Designing a minibinder for glucosamine 6-phosphate N-acetyltransferase

How can a small protein fit a surface where oily side chains lie beside charges and exposed backbone? It must cover the nonpolar patches while giving partners to the polar groups it shields from water. This site on glucosamine 6-phosphate N-acetyltransferase from Rhodymeniophycidae poses that problem to a helical binder of 71 residues. All structures and binding changes here come from computation, not measurement.

Target sequence: MAEIRIRAVEAEDGDNGFFKILSQLTHAPVVPRAKFAELVRKERADGSRTTIVAVTAEGSVVATGAVMMEHKYIRGGGICGHIEDIVVDSEFRKAQLGKKIISKLVEISREKGCYKVILDCAEDNAPFYEKCGFEKKECQMALYF

Starting binder: SGKTPEEIARLVERATYNFRTYLQFFEMFLDLDEEEAGDDPEALEALREEFARRVENARRSFIEALREAFQ

Folding the sequences together gives this model.
């Protein structure tokens, strides 16, 4: 079985399938290497967002997810993690890879001192997250421009 | 109709995203259920049948959303 490693996103990932798997869900054209490296560097320096990837031994990106740190003034400057952008390559939706990505993001949230971690999803997608230990709480409200 | 090309494009993008996202999360949910079923062939066949049914329902809903986008 091919070994899958989960780690923080790196600039080379943009050339090794990162945008290809994103394009399986939405419009995600390849960002040129120099621009992607700049975005990764800013994310790492800022610390407000952590993007992780799952990679094969060959270096191909087969899953990704992110968590944003929502800094608040309540709870003495509390932090709420907000999971976003979960994508797993259609050929790798097995061996609990989706749950492993979520679990890593939850772990990262705990390590950063979050008092909770949340996400938004369509009702029909909730069963997956419930198996990952999440509970339904509230509704997302959106205003589009 | 009364929709601009830009409005239609946004509705199509949203419908496509919703369809593809649903398939992803259902497939990942099924993967966890298959792990729980182990080597039980009857349980695995039931999961496969449920997957096929859910895929067809999602495809039908996607086509409906596309039709509404072009109204």

Each variant is made from the running best, initially the starting binder, and compared with it. Mutations always refer to the binder and lie in its first helix unless stated otherwise.

1. What verdict describes the predicted binding consequence of R20M+L23G+D31K? Decline, and a steep one. Originally, R20 rests on target L25, L23 grazes target R93, and D31 hydrogen-bonds to the backbone of target A95 and Q96. The variant has no reliable placement. Lysine may suit that loop poorly and glycine may loosen the helix, but the effects cannot be separated.

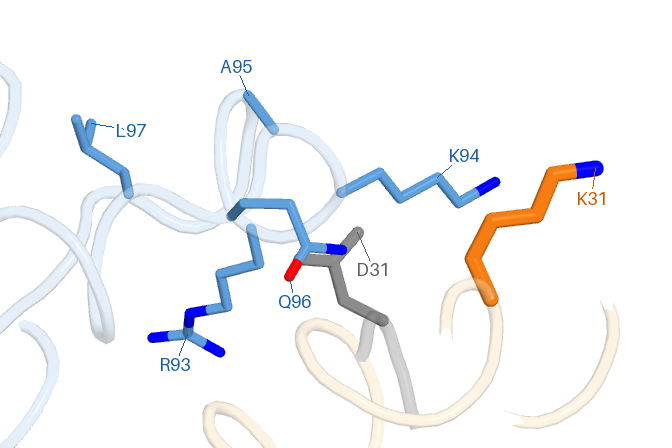
D31K beside target K94, A95 and Q96, with the old side chain gray, the new one orange and target residues blue. These views use one predicted model apiece and draw its polar contacts as dashes; some don't hold up in repeat predictions, and the text doesn't count them.

2. What's the computed verdict on F25V? Unfavorable: weaker binding. The binder's F25 nestles among target I86, N125, F128 and Y129, whereas valine yields no dependable bound structure. Its short, branched side chain probably cannot fill this largely hydrophobic pocket.

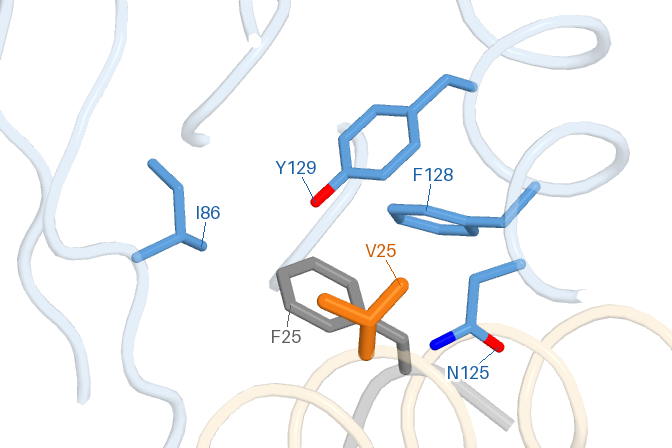
F25V with target I86, N125, F128 and Y129.

3. Is M28L+D33N+F62Y harmful or helpful? Helpful, by prediction, and it becomes the running best. L28 keeps methionine's contacts with target V88, R93 and F128 and adds G98, perhaps fitting more snugly. N33 replaces a salt bridge to target K131 with a hydrogen bond, while position 62, in the second helix, has no lasting target contact. Binder E34 also gains a salt bridge to target K94. No mutation earns the credit alone.

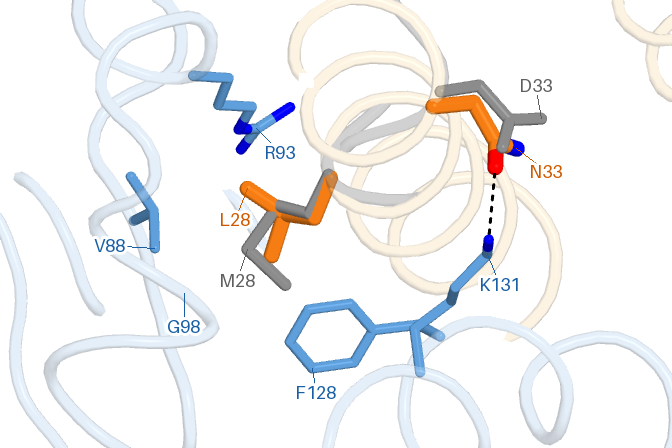
M28L+D33N with target V88, R93, G98, F128 and K131.

4. Could you please tell me whether Y17Q+E27L loses or gains affinity relative to the running best? It loses predicted affinity. Q17 still meets target L25 and T26, and L27 still touches target R93 but cannot form glutamate's salt bridge. Losing the charge pair, the broad aromatic ring or both could explain the decline.

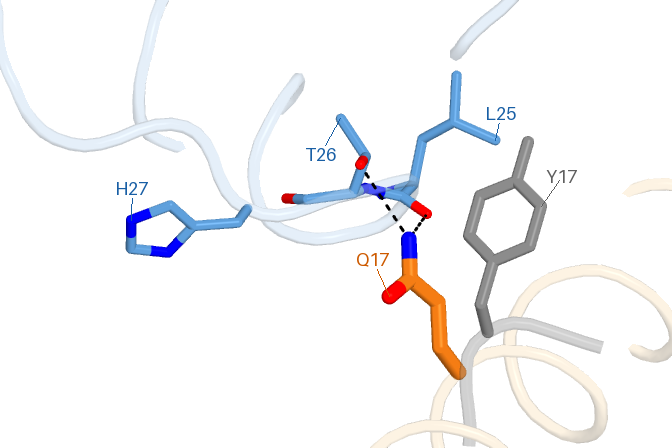
Y17Q near target L25, T26 and H27.

5. L28I+L30K+L32M: keep or toss? Toss; modelled binding worsens greatly, with no trustworthy pose. In the running best, L28 and L32 both press on target F128, L32 also reaches target Q96, K99 and K131, and L30 only brushes target K94. Reshaping the leucines may spoil the packing, and the new lysine may repel target K94.

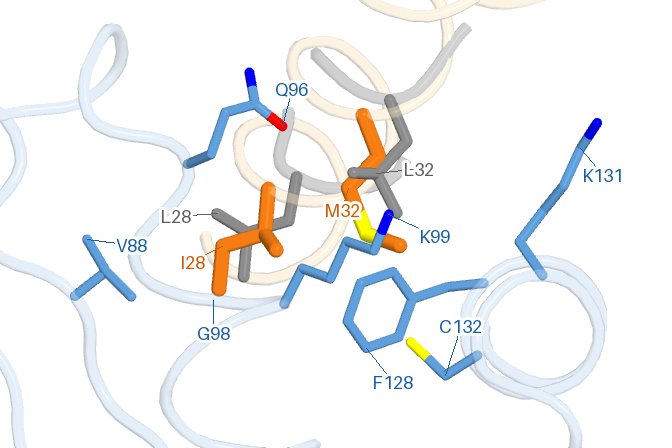
L28I+L32M among target V88, Q96, K99, F128 and K131.

6. What is the expected effect of Y17D on binding? Decline, by a wide margin. Y17 covers target L25 and T26, and with aspartate the binder cannot be placed convincingly. This lone mutation suggests that a short, charged side chain is a poor cover for the target's leucine.

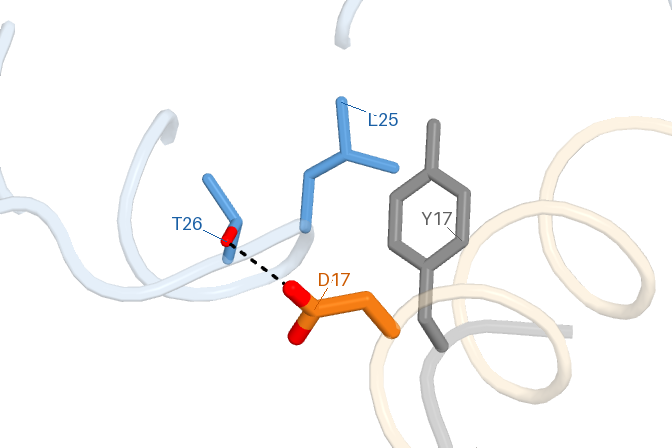
Y17D beside target L25 and T26.

7. What's the binding verdict on F29L+E35D? Favorable: stronger predicted binding, so both mutations carry forward. L29 retains the ring's contacts with target P127, F128 and K131, and D35 stays against target Q96. Binder D31 regains a hydrogen bond to the backbone of target A95, though other contacts disappear, including binder E34's salt bridge. Leucine appears sufficient here, but the contacts do not clearly explain the gain.

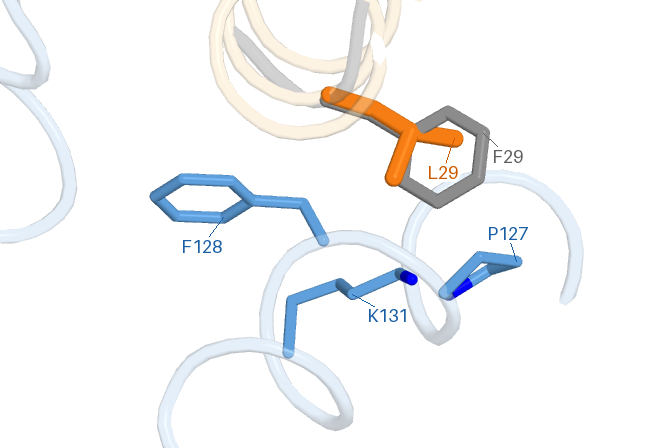
F29L with target P127, F128 and K131.

8. Does E13R+F25L+L28M harm or help? It harms computed binding badly. R13 loses glutamate's faint touch on target T26 and H27. Leucine at binder position 25 keeps target N125, F128 and Y129 but no longer reaches I86, while M28 trades target R93 for I86 and V87. An underfilled pocket is plausible, as with F25V, although the other mutations may contribute.

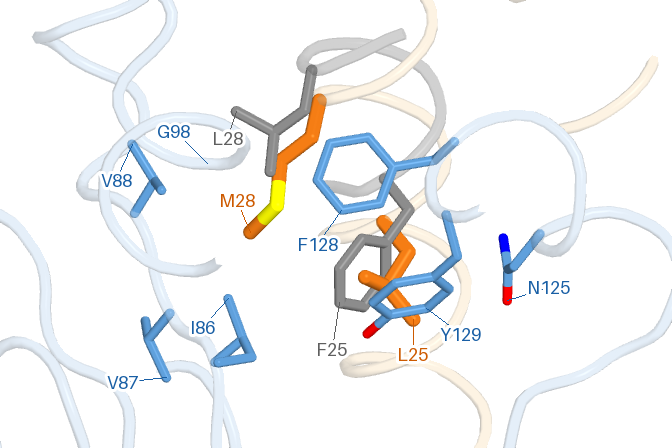
F25L+L28M among target I86, V88, N125, F128 and Y129.

9. Would you tell me whether R20K+D31T+L32A gains or loses affinity? It is predicted to lose affinity. K20 still lies against target L25. T31 keeps the hydrogen bond to the backbone of target A95 but drops that to Q96, and A32 retains only target K131, giving up Q96, K99 and F128. Poorer loop bonding and thinner hydrophobic cover are both possible causes.

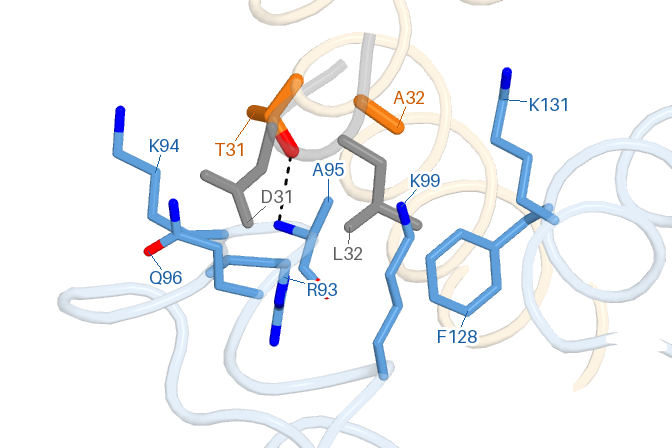
D31T+L32A with target A95, Q96, K99, F128 and K131.

10. E45A: keep or toss, binding-wise? Either; expected binding is about the same, and the running best stands. Neither side chain at this second-helix position holds a contact with the target, which probably explains why the charge matters little.

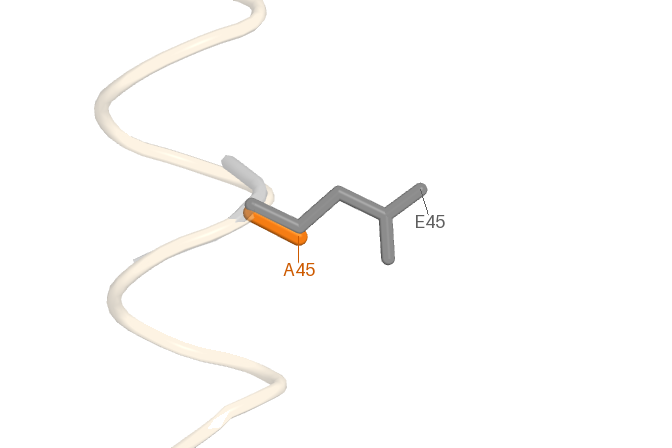
E45A, with no target residue near enough to draw.

11. What binding change is modelled for N18T? None. Neither asparagine nor threonine engages the target steadily. Binder Y22 picks up target A122 and N125, and binder F26 meets target D124, without evident benefit. N18 stays.

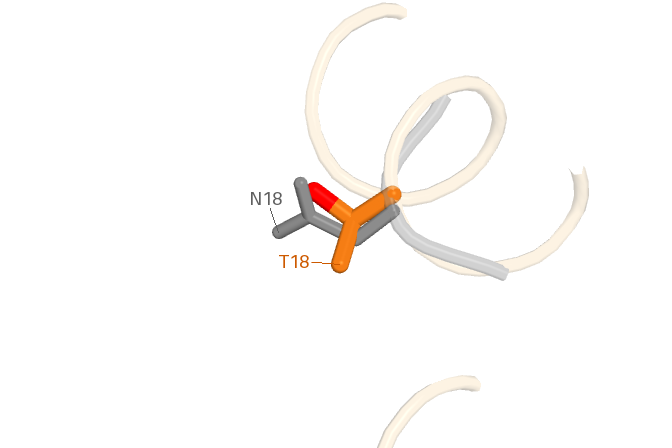
N18T, with no target residue in drawing range.

12. What's the predicted verdict on D35T? Indifferent: no real change, so D35 remains. Aspartate leans on target Q96, while threonine only skims it, suggesting that this peripheral contact contributes little.

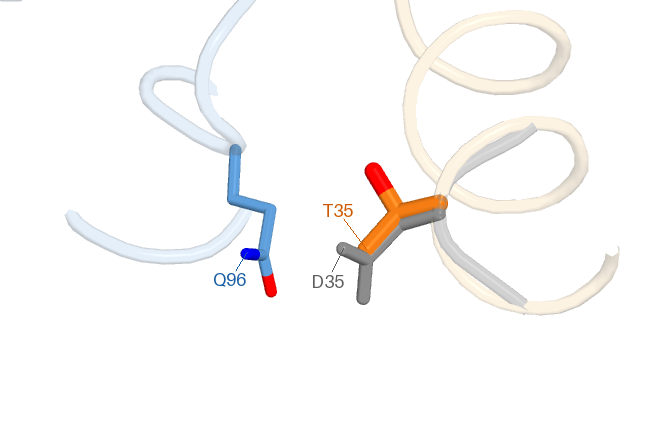
D35T beside target Q96.

13. Is R20M+L28Y harmful or helpful? Very harmful, according to the prediction. M20 preserves the contact with target L25. Y28 keeps all of leucine's partners and adds a hydrogen bond to the backbone of target V88, so these contacts do not explain the loss. The bulky ring may shift the helix, since binder T21 and D35 lose their contacts, but R20M cannot be excluded.

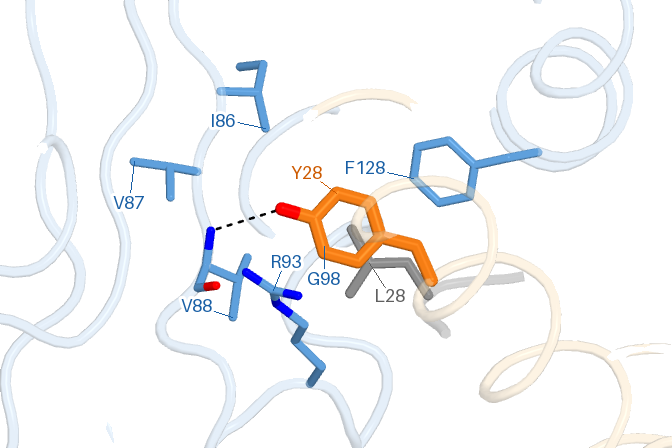
L28Y among target V88, R93, G98 and F128.

14. May I ask whether Y22H loses or gains affinity? It gains computed affinity and becomes the running best. Tyrosine sits against target D124, whereas histidine lightly touches target A122, D124 and N125. Binder F26 now settles against target D124, while binder T21 and Q24 leave target L25. The smaller ring may let the helix seat better along this polar edge.

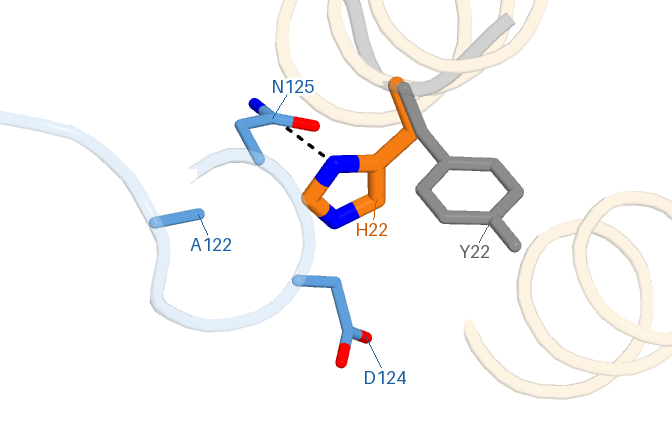
Y22H near target A122, D124 and N125.

15. F26H+D31E+D35E: keep or toss? Toss; predicted binding worsens. H26 still meets target D124, E31 keeps the hydrogen bonds to the backbone of target A95 and Q96, and E35 now hydrogen-bonds to target Q96. The contacts offer no clear cause, though longer acidic side chains may cost more to hold still.

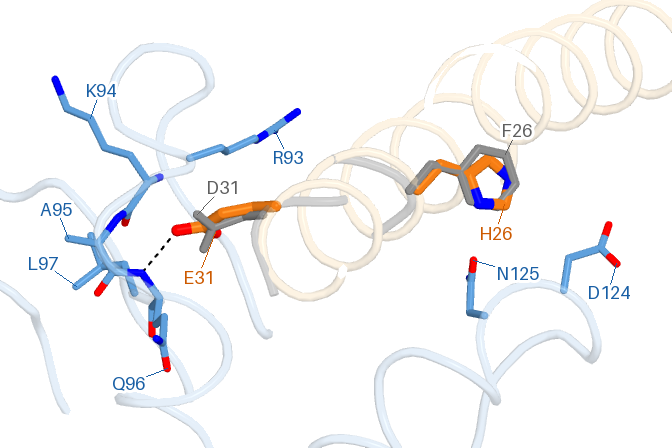
F26H+D31E with target K94, A95, Q96 and D124.

16. Which word sums up the modelled binding effect of Q24I+F25D? Decline, a large one, with no credible pose. Binder Q24 hydrogen-bonds to the backbone of target I86 and V88, which an isoleucine side chain cannot do. F25D swaps the ring beside target F128 and Y129 for a charge that is costly to bury. Either could be responsible.

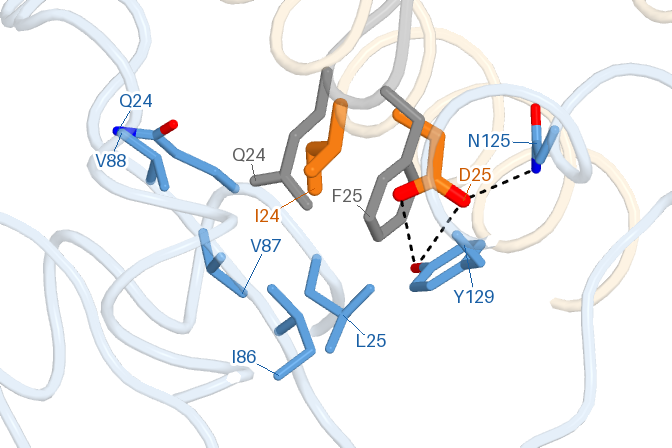
Q24I+F25D with target I86, V87, V88, N125 and Y129.

17. What's the verdict on T16V? Indifferent: expected binding hardly changes, and T16 stays. Replacing a hydroxyl with a methyl group seems unimportant where neither residue has a persistent target contact.

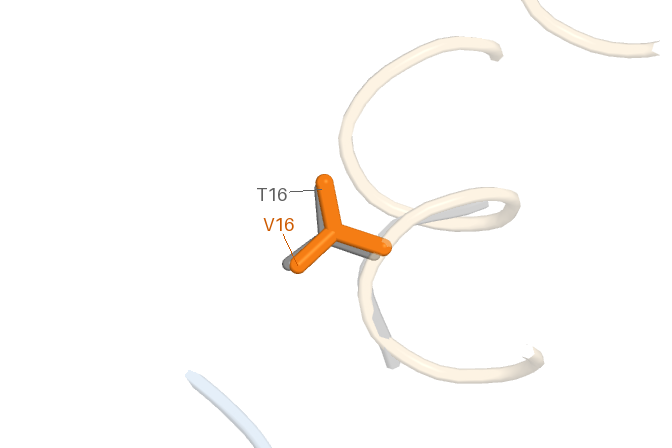
T16V, with no target residue close enough to show.

18. Is R20L harmful or helpful? Neither, by prediction, so R20 is retained. Leucine rests on target L25 as arginine does, suggesting that this contact uses arginine's hydrocarbon stem more than its charge.

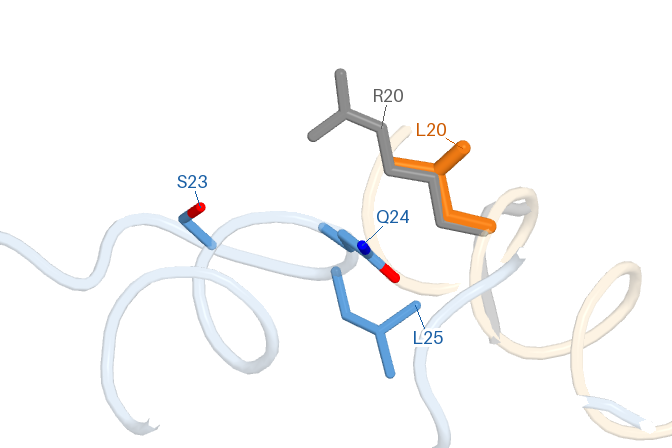
R20L beside target S23, Q24 and L25.

The overall best is variant 14, carrying Y22H+M28L+F29L+D33N+E35D+F62Y. Its predicted binding is far better than the starting binder's, and its interface is modelled with confidence.

Final binder: SGKTPEEIARLVERATYNFRTHLQFFELLLDLNEDEAGDDPEALEALREEFARRVENARRSYIEALREAFQ

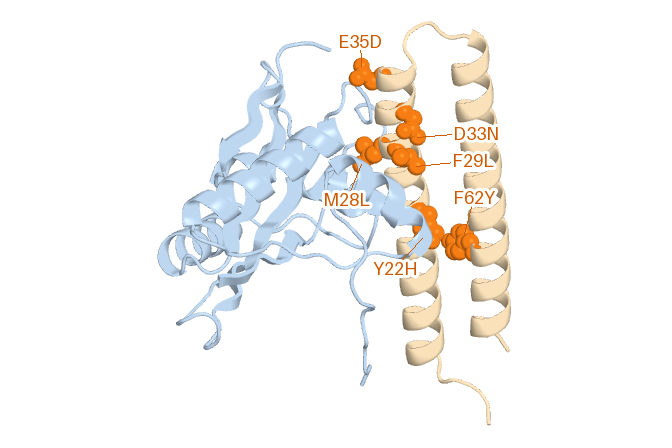
The final complex, with the target pale blue, the binder pale orange and side chains that differ from the start as orange spheres.

What does this target want? The predictions favor one helix with a hydrophobic center and polar anchors. At the center, binder F25, L28, L29 and L32 gather around target F128, while binder Y17 covers target L25 and T26. Single mutations support large aromatic side chains at binder positions 17 and 25, and histidine over tyrosine at 22. Support for the leucines comes only from combined mutations.

Around that center, the favored design uses Q24 and D31 to hydrogen-bond to target backbone, E27 to pair with target R93, and N33 and E36 to engage target K131. Binder positions 16, 18, 20, 35 and 45 tolerate the single mutations tried.

The predictions argue against aspartate at 17 and smaller side chains at 25. Less certainly, they discourage a bulky ring at 28, trimming L32, and replacing Q24, E27 or D31. An added hydrogen bond does not by itself promise stronger predicted binding.